# Nanobody mutants against NusG

The target was the transcription termination/antitermination protein NusG from Eubacteriales.

Target sequence: MDKDSAWYALFVKTGEENKVKERLDFRFGGEPAVMIPKKIIKERKNGVWHRRIRNLFPGYIFIHGVLDEHVYMKLKRVPGLYKLLCTDREPVQIPPREIEVFSHLFDDEDTIQESDILMEGDRIVIVNGPLTSLQGRILKINKRKGRARVLLEFLGEERVIDLGVNIIEPAK

Starting nanobody (both chains numbered sequentially): EVQLQASGGGLVQAGGSLRLSCAASRSISDFVRMGWYRQAPGKQRELVASIRRGGSTYYPDSVKGRFAISRDNAENTVYLQMNSLKPEDTAVYYCNTESFSGATFWGQGTQVTVSS

Computed backbone of the complex, before any changes:
């Protein structure tokens, strides 16, 4: 009898997400999958703007698949894992309604790309990209920094997240 | 709603090869995972290959090195290349897809029979 596949979040010490993913990938062999959701944003360093990949939810990794007793036993037997976690809490299932929102945001690399927007005076028109699925959740657009502040629900809590935008100039 | 059409099963001698195809009614780039399962009489259904949207694959030890999953996004089709077939590989093979939100869609089974 098959259990349903689901998405889970595991709370880890911020900065240890890649280490945890690497250790779990070794134990799981790729099923269930371990993922670190990411976003592309612009950041200024030494006077120059750079596109950077950042974790979408620092301190969390996602696990996708069937988490039955065999998988839980593999998880508990990972040497040194507990010192990389923020708590000894087990993975928490991410509500399906939250995953439905995320499903419209991520690309093939579990990354939220920048959205393209047009500025028409005071009006902002979303031309392309993940923000097209988030229009009722956009709190603010900072065109100088190339960011949109959005409201996302994650693990039952509303969170304010910056996502990247590009200001598209009209073709001439 | 997604429809999956599996094909390519048949009778083959031990040591032979078969390629299974699973054509989807919509873009396969929309799915987080696609896979092949098999079920022999009296046994539980088992995963034999999966491929994720980003291209990573998984195989259990029983078929690793002999089976290869691949996909063609332009044709909306997932393949299972089965080489060095053994009588133990005899089963009904099913393809499935899984959406990002957890919805799972199954194809009809295709029989693979490996004679000694």

All structures and binding effects below came from computation rather than experiment.

## Mutant 1

The binder swaps were S50K, E98Q and F100W. S50 (CDR2) had hydrogen-bonded to target E31, and E98 (CDR3) to target S5 and H64. F100 (CDR3) had contacted target W7, S103 and F106. The swaps greatly weakened predicted binding, and the start remained the working design. No reliable pose emerged, although crowding by the larger lysine or tryptophan was plausible.

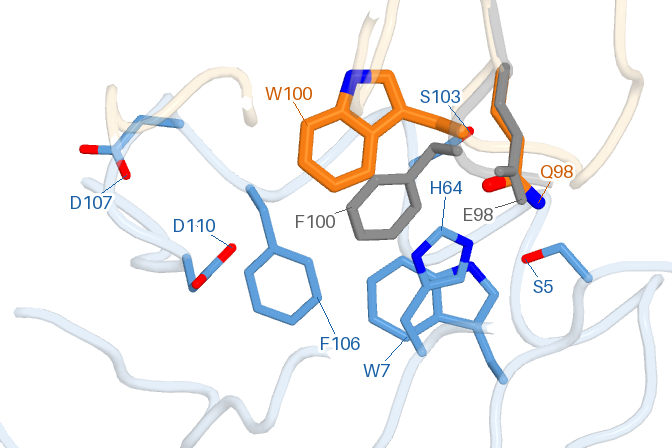
F100W and E98Q overlaid on the earlier pose near target S5, W7 and H64, with old side chains gray, new ones orange and target residues blue. The close-ups each come from a single predicted structure, whose polar contacts are dashed; the discussion ignores those that don't recur across predictions.

## Mutant 2

This mutant carried V32W, Y58F and A103S. Binder V32 (CDR1) had rested against target W7, and Y58 (CDR2) against target G29 and E31, while A103 (CDR3) had no lasting contact. The predicted verdict was greatly improved binding, and this became the working design.

The pose shifted. W32 reached target W7 and H64, F58 lay against target D25, G29 and G30, and binder S103 stayed free. Binder S50 and R52 lost their bonds to target E31, and R52 left target A33. Instead, framework Y37 hydrogen-bonded to E31, and binder R33 to the target G30 backbone. The larger indole probably buried more surface, and the exposed backbone of glycines may have suited a flat phenyl ring, but no swap was isolated.

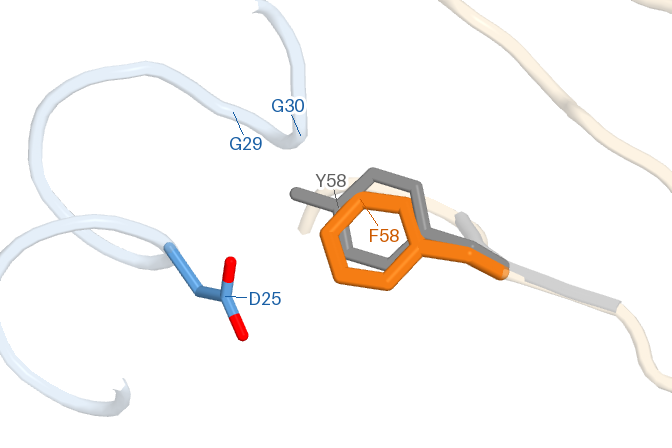
Y58F near target D25, G29 and G30, with the old binder overlaid on the new pose.

## Mutant 3

Here G55D, F58Y and S101G were examined. The backbone of binder G55 (CDR2) had bonded to target D108, F58 had covered target D25, G29 and G30, and S101 (CDR3) had grazed target I99, E100 and S103. Predicted binding was sharply diminished, and mutant 2 was kept. The placement became uncertain, possibly because the new aspartate repelled D108.

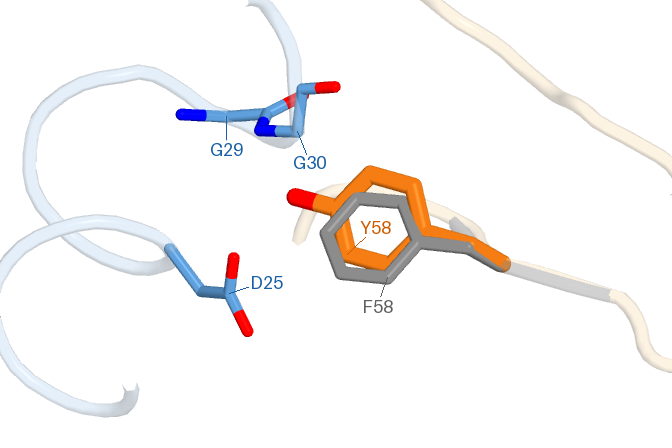
F58Y overlaid on the earlier pose near target D25, G29 and G30.

## Mutant 4

W32L, F58L and F100Y altered three binder aromatics. W32 had touched target W7 and H64, F58 the target's glycine loop, and F100 target W7, M35, I99, F102 and S103. These swaps greatly weakened modelled binding and were dropped. No dependable pose remained. Leucines may have covered too little surface, and tyrosine may have pushed a hydroxyl into a largely nonpolar site.

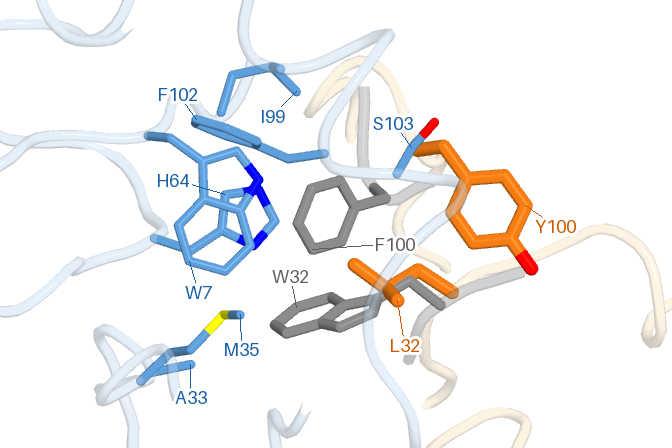
F100Y and W32L overlaid on the earlier pose near target W7, M35, H64 and F102.

## Mutant 5

The swaps were G54P, G102A and T104S. Binder G54 (CDR2) had made a backbone hydrogen bond to target D108. In CDR3, G102 had brushed target S5 and H64, and T104 only S5. The computed verdict was much worse binding, so mutant 2 stayed. The complex was poorly defined. Proline lacks an amide hydrogen and restricts the backbone, which could have disrupted the D108 contact.

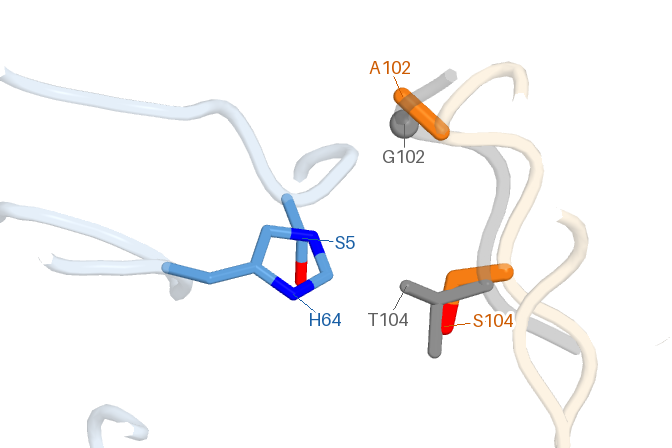
G102A and T104S overlaid on the earlier pose near target S5 and H64.

## Mutant 6

R33Q, G55S and S101Y were examined next. Binder R33 (CDR1) had formed a salt bridge with target E31 and bonded to the target G30 backbone. G55 had bonded to target D108, and S101 had skimmed the target helix around E100. Predicted binding was greatly diminished, and the swaps were discarded. No convincing pose was found, perhaps because E31 lost its positive partner without a replacement.

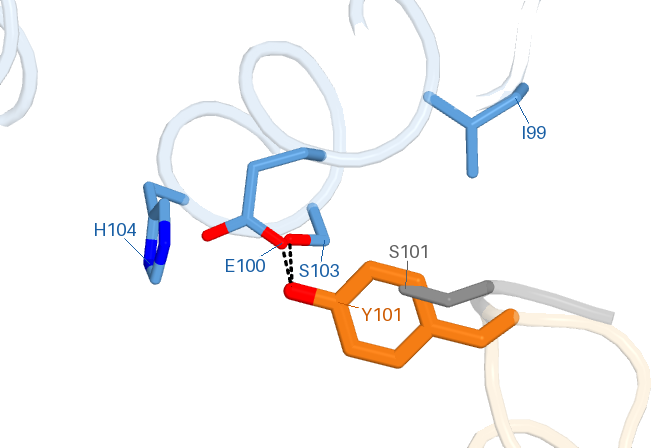
S101Y near target I99, E100, S103 and H104.

## Mutant 7

R52Y, G55D and F58E all fell in the binder's CDR2. R52 had paired with target D110, G55 with target D108, and F58 had lain beside target D25. Together they severely weakened predicted binding and were not retained. The pose was unresolved. Removing a positive charge and adding two negative ones probably suited this acidic surface poorly.

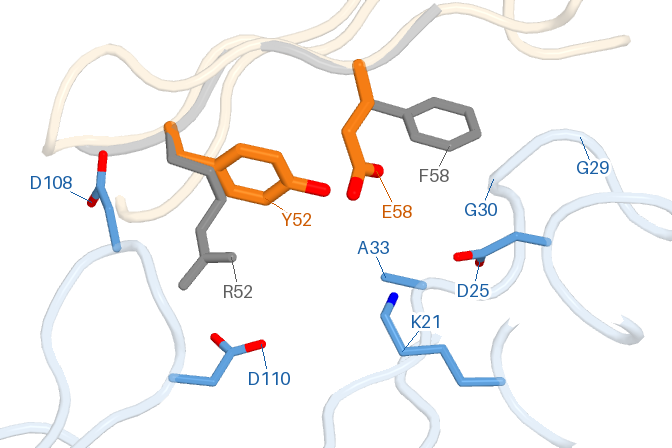
F58E and R52Y overlaid on the earlier pose near target D25, G29, D108 and D110.

## Mutant 8

This mutant combined R33M, G54Y and T104N. Binder R33 had engaged target G30 and E31, G54 had bonded to target D108, and T104 had grazed target S5. The modelled verdict was far poorer binding, leaving mutant 2 in place. No firm pose resulted. Methionine could not supply the salt bridge, and the turn at position 54 may have needed glycine's flexibility.

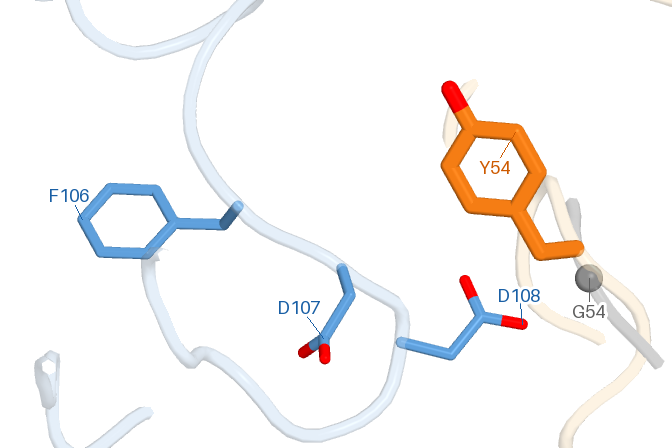
G54Y near target F106, D107 and D108.

## Mutant 9

Here the swaps were G55V, F100R and S101A. Binder G55 had bonded to target D108, F100 had nestled among target W7, M35, I99 and F102, and S101 had brushed the adjoining helix. Expected binding was sharply reduced, and the mutant was set aside. Its placement was unreliable, plausibly because burying arginine among nonpolar side chains is costly.

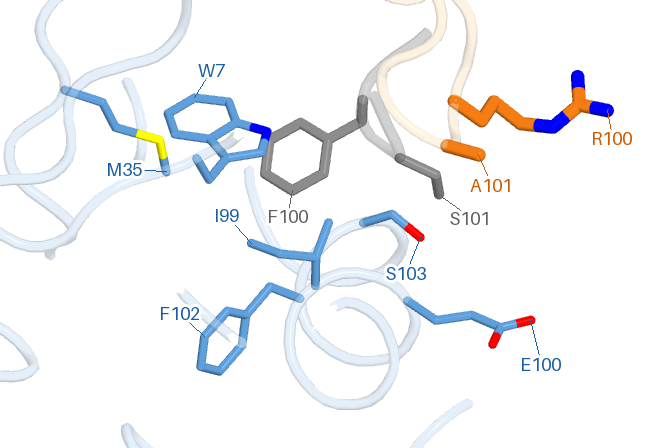
F100R and S101A overlaid on the earlier pose near target W7, M35, I99 and F102.

## Mutant 10

R52N, S101N and T104I replaced the binder's salt bridge partner for target D110 and two residues lightly touching the target's E100 helix and S5. They greatly weakened computed binding, and mutant 2 was retained. No clear pose formed. The short, neutral asparagine at position 52 probably could not stand in for arginine.

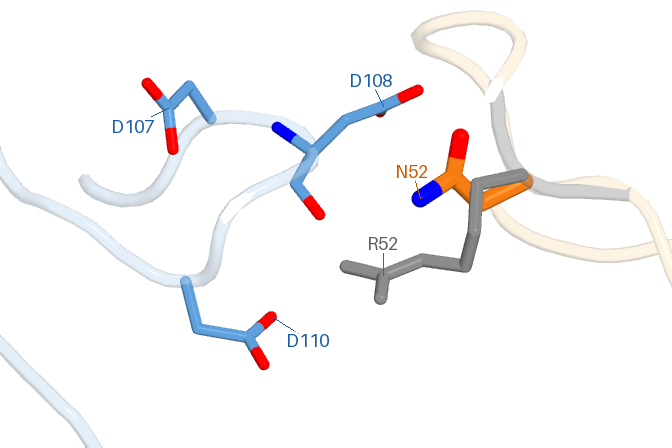
R52N overlaid on the earlier pose near target D107, D108 and D110.

## Mutant 11

The swaps were R33T, G102D and S103G. Binder R33 had held target G30 and E31, G102 had skimmed target S5 and H64, and binder S103 had no persistent partner. The predicted verdict was much worse binding, and none was kept. The pose was uncertain. An uncompensated loss of the E31 salt bridge or crowding at position 102 could have contributed.

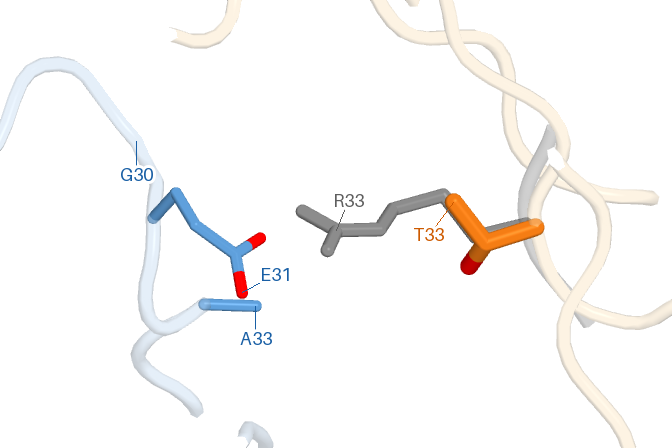
R33T overlaid on the earlier pose near target G30, E31 and A33.

## Mutant 12

R33E, F58Y and S99L were examined together. Binder R33 had paired with target E31, F58 had covered the neighbouring glycines, and S99 (CDR3) had made no stable contact. Modelled binding was greatly diminished, so mutant 2 stood. No trustworthy pose appeared, and the charge reversal beside E31 was a likely contributor.

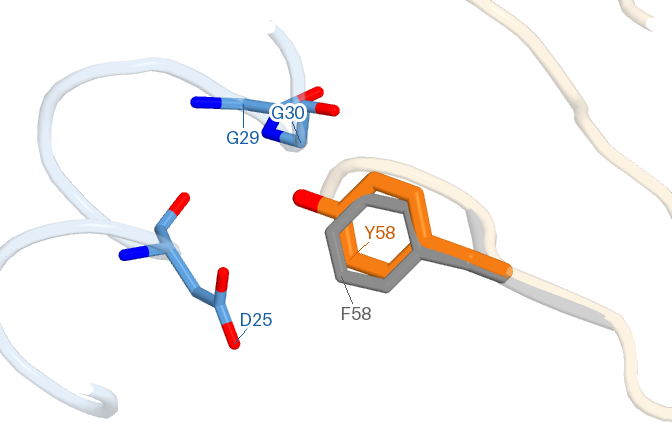
F58Y overlaid on the earlier pose beside target D25, G29 and G30.

## Mutant 13

This mutant carried F58Y, G102D and T104Q. Binder F58 had rested on target D25, G29 and G30, while G102 and T104 had lightly met target S5, and G102 also H64. The swaps strongly weakened predicted binding and were dropped. The complex was ill defined, and the contacts did not single out a cause. F58Y had now accompanied repeated losses, but never alone.

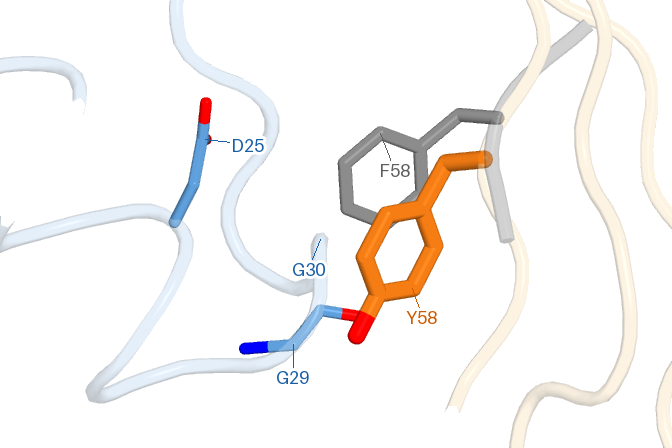
F58Y near target D25, G29 and G30.

## Mutant 14

The swaps were R52N, S56Y and S99Q. Binder R52 had paired with target D110, S56 (CDR2) had hydrogen-bonded to target D108 and E109, and S99 had lacked a steady partner. The computed verdict was far weaker binding, and mutant 2 remained. No secure pose emerged, possibly because two polar links to the same acidic stretch were disturbed together.

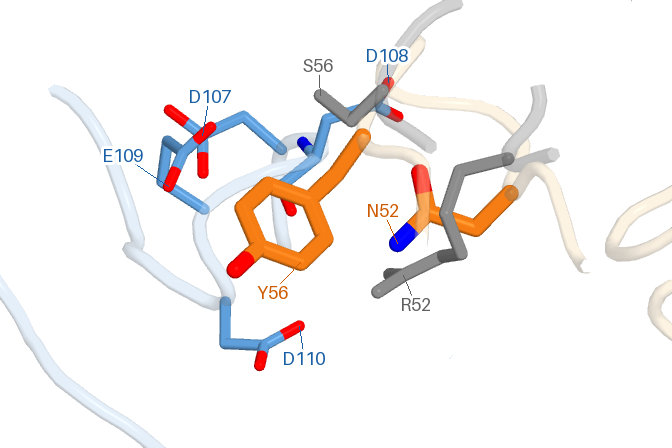
S56Y and R52N overlaid on the earlier pose near target D107, D108, E109 and D110.

## Mutant 15

Here R33L, M34L and E98R were examined. Binder R33 had engaged target G30 and E31, and M34 (CDR1) had no regular contact. E98 had bonded to target H64 but lain close to the like-charged E31. Predicted binding was enhanced, and this became the working design.

R98 formed a salt bridge with target E31 and hydrogen-bonded to both the side chain and backbone of target H64. L33 only grazed target A33, and L34 stayed free. Binder W32 gained contact with target M35 and a hydrogen bond to target D110. Binder R53 bonded to the target D107 backbone, while G54 lost a bond to target D108.

R98 apparently took over the role of R33 while removing a repulsion. Earlier R33 replacements had all left E98 in place, which may partly explain their losses, although no swap was tested alone.

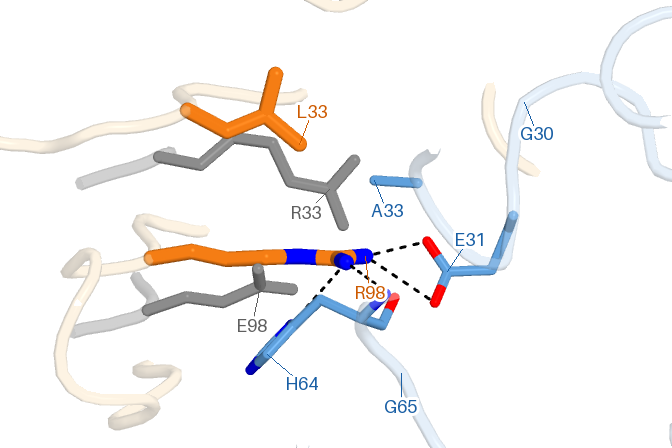
E98R and R33L near target G30, E31, A33 and H64.

## Mutant 16

R52L, S101N and T104I were applied to the new working design. Binder R52 had paired with target D110, S101 had brushed the target's E100 helix, and T104 had lain against target D2, bonded backbone to backbone. The swaps greatly weakened predicted binding and were not kept. The pose was unreliable, and losing the D110 salt bridge was again a plausible cause.

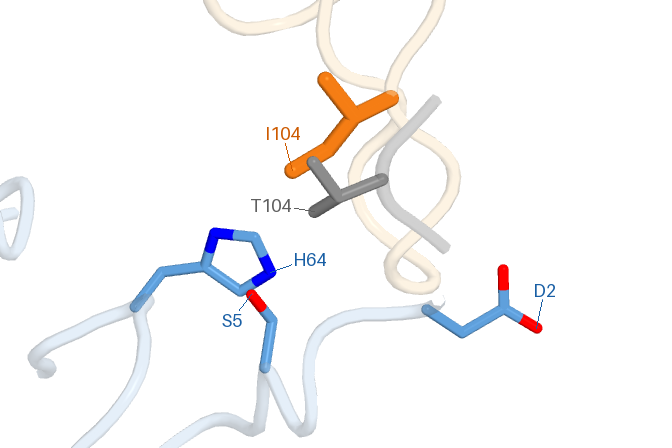
T104I near target D2, S5 and H64.

## Mutant 17

S101D, G102L and T104I all lay in CDR3. Binder S101 had grazed target I99, E100 and S103, the G102 backbone had bonded to target H64, and T104 had held target D2. The modelled verdict was much worse binding, so mutant 15 stayed. No credible pose resulted. Aspartate may have repelled E100, and leucine may have crowded H64.

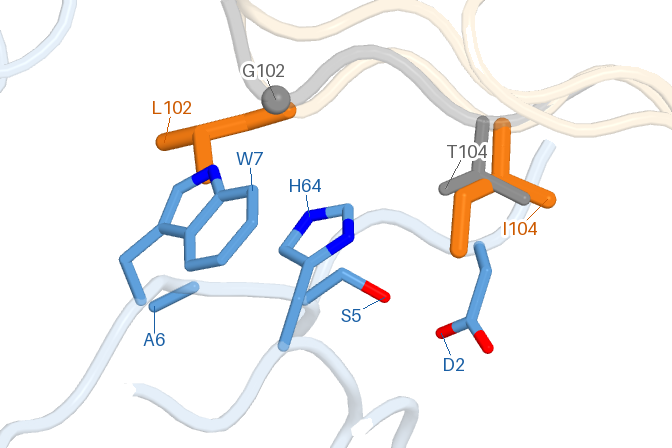
T104I and G102L near target D2, S5, W7 and H64.

## Final design and target preferences

Mutant 15 was the best overall, carrying V32W, R33L, M34L, Y58F, E98R and A103S. Its interface was modelled with confidence, and its predicted binding far exceeded that of the start.

Final sequence: EVQLQASGGGLVQAGGSLRLSCAASRSISDFWLLGWYRQAPGKQRELVASIRRGGSTFYPDSVKGRFAISRDNAENTVYLQMNSLKPEDTAVYYCNTRSFSGSTFWGQGTQVTVSS

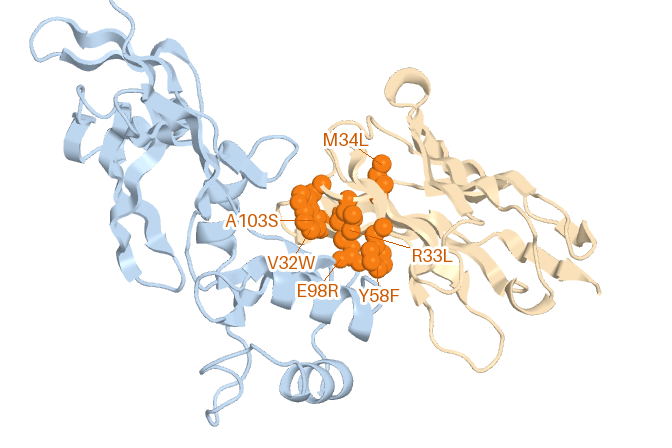
The final complex, with the target pale blue, the binder pale orange and side chains differing from the start as orange spheres.

The predictions favored aromatic side chains at three binder positions: W32 against target W7, A33 and M35, F100 among target W7, M35, I99, F102 and F106, and F58 over target D25, G29 and G30. They also favored arginines facing the target's acids, with R52 at D110, R53 at D108 and R98 at E31. Framework Y37 and L47 supported target E31 and G30, respectively.

Binder G54, G102 and T104 made backbone bonds to target D108, H64 and D2, respectively, and the predictions favored leaving these residues and G55 unchanged. They disfavored adding acids near the target's carboxylates, leaving E31 without a positive partner, and replacing F100 with larger or more polar residues. Because swaps always came in groups, these position-specific preferences remained inferences.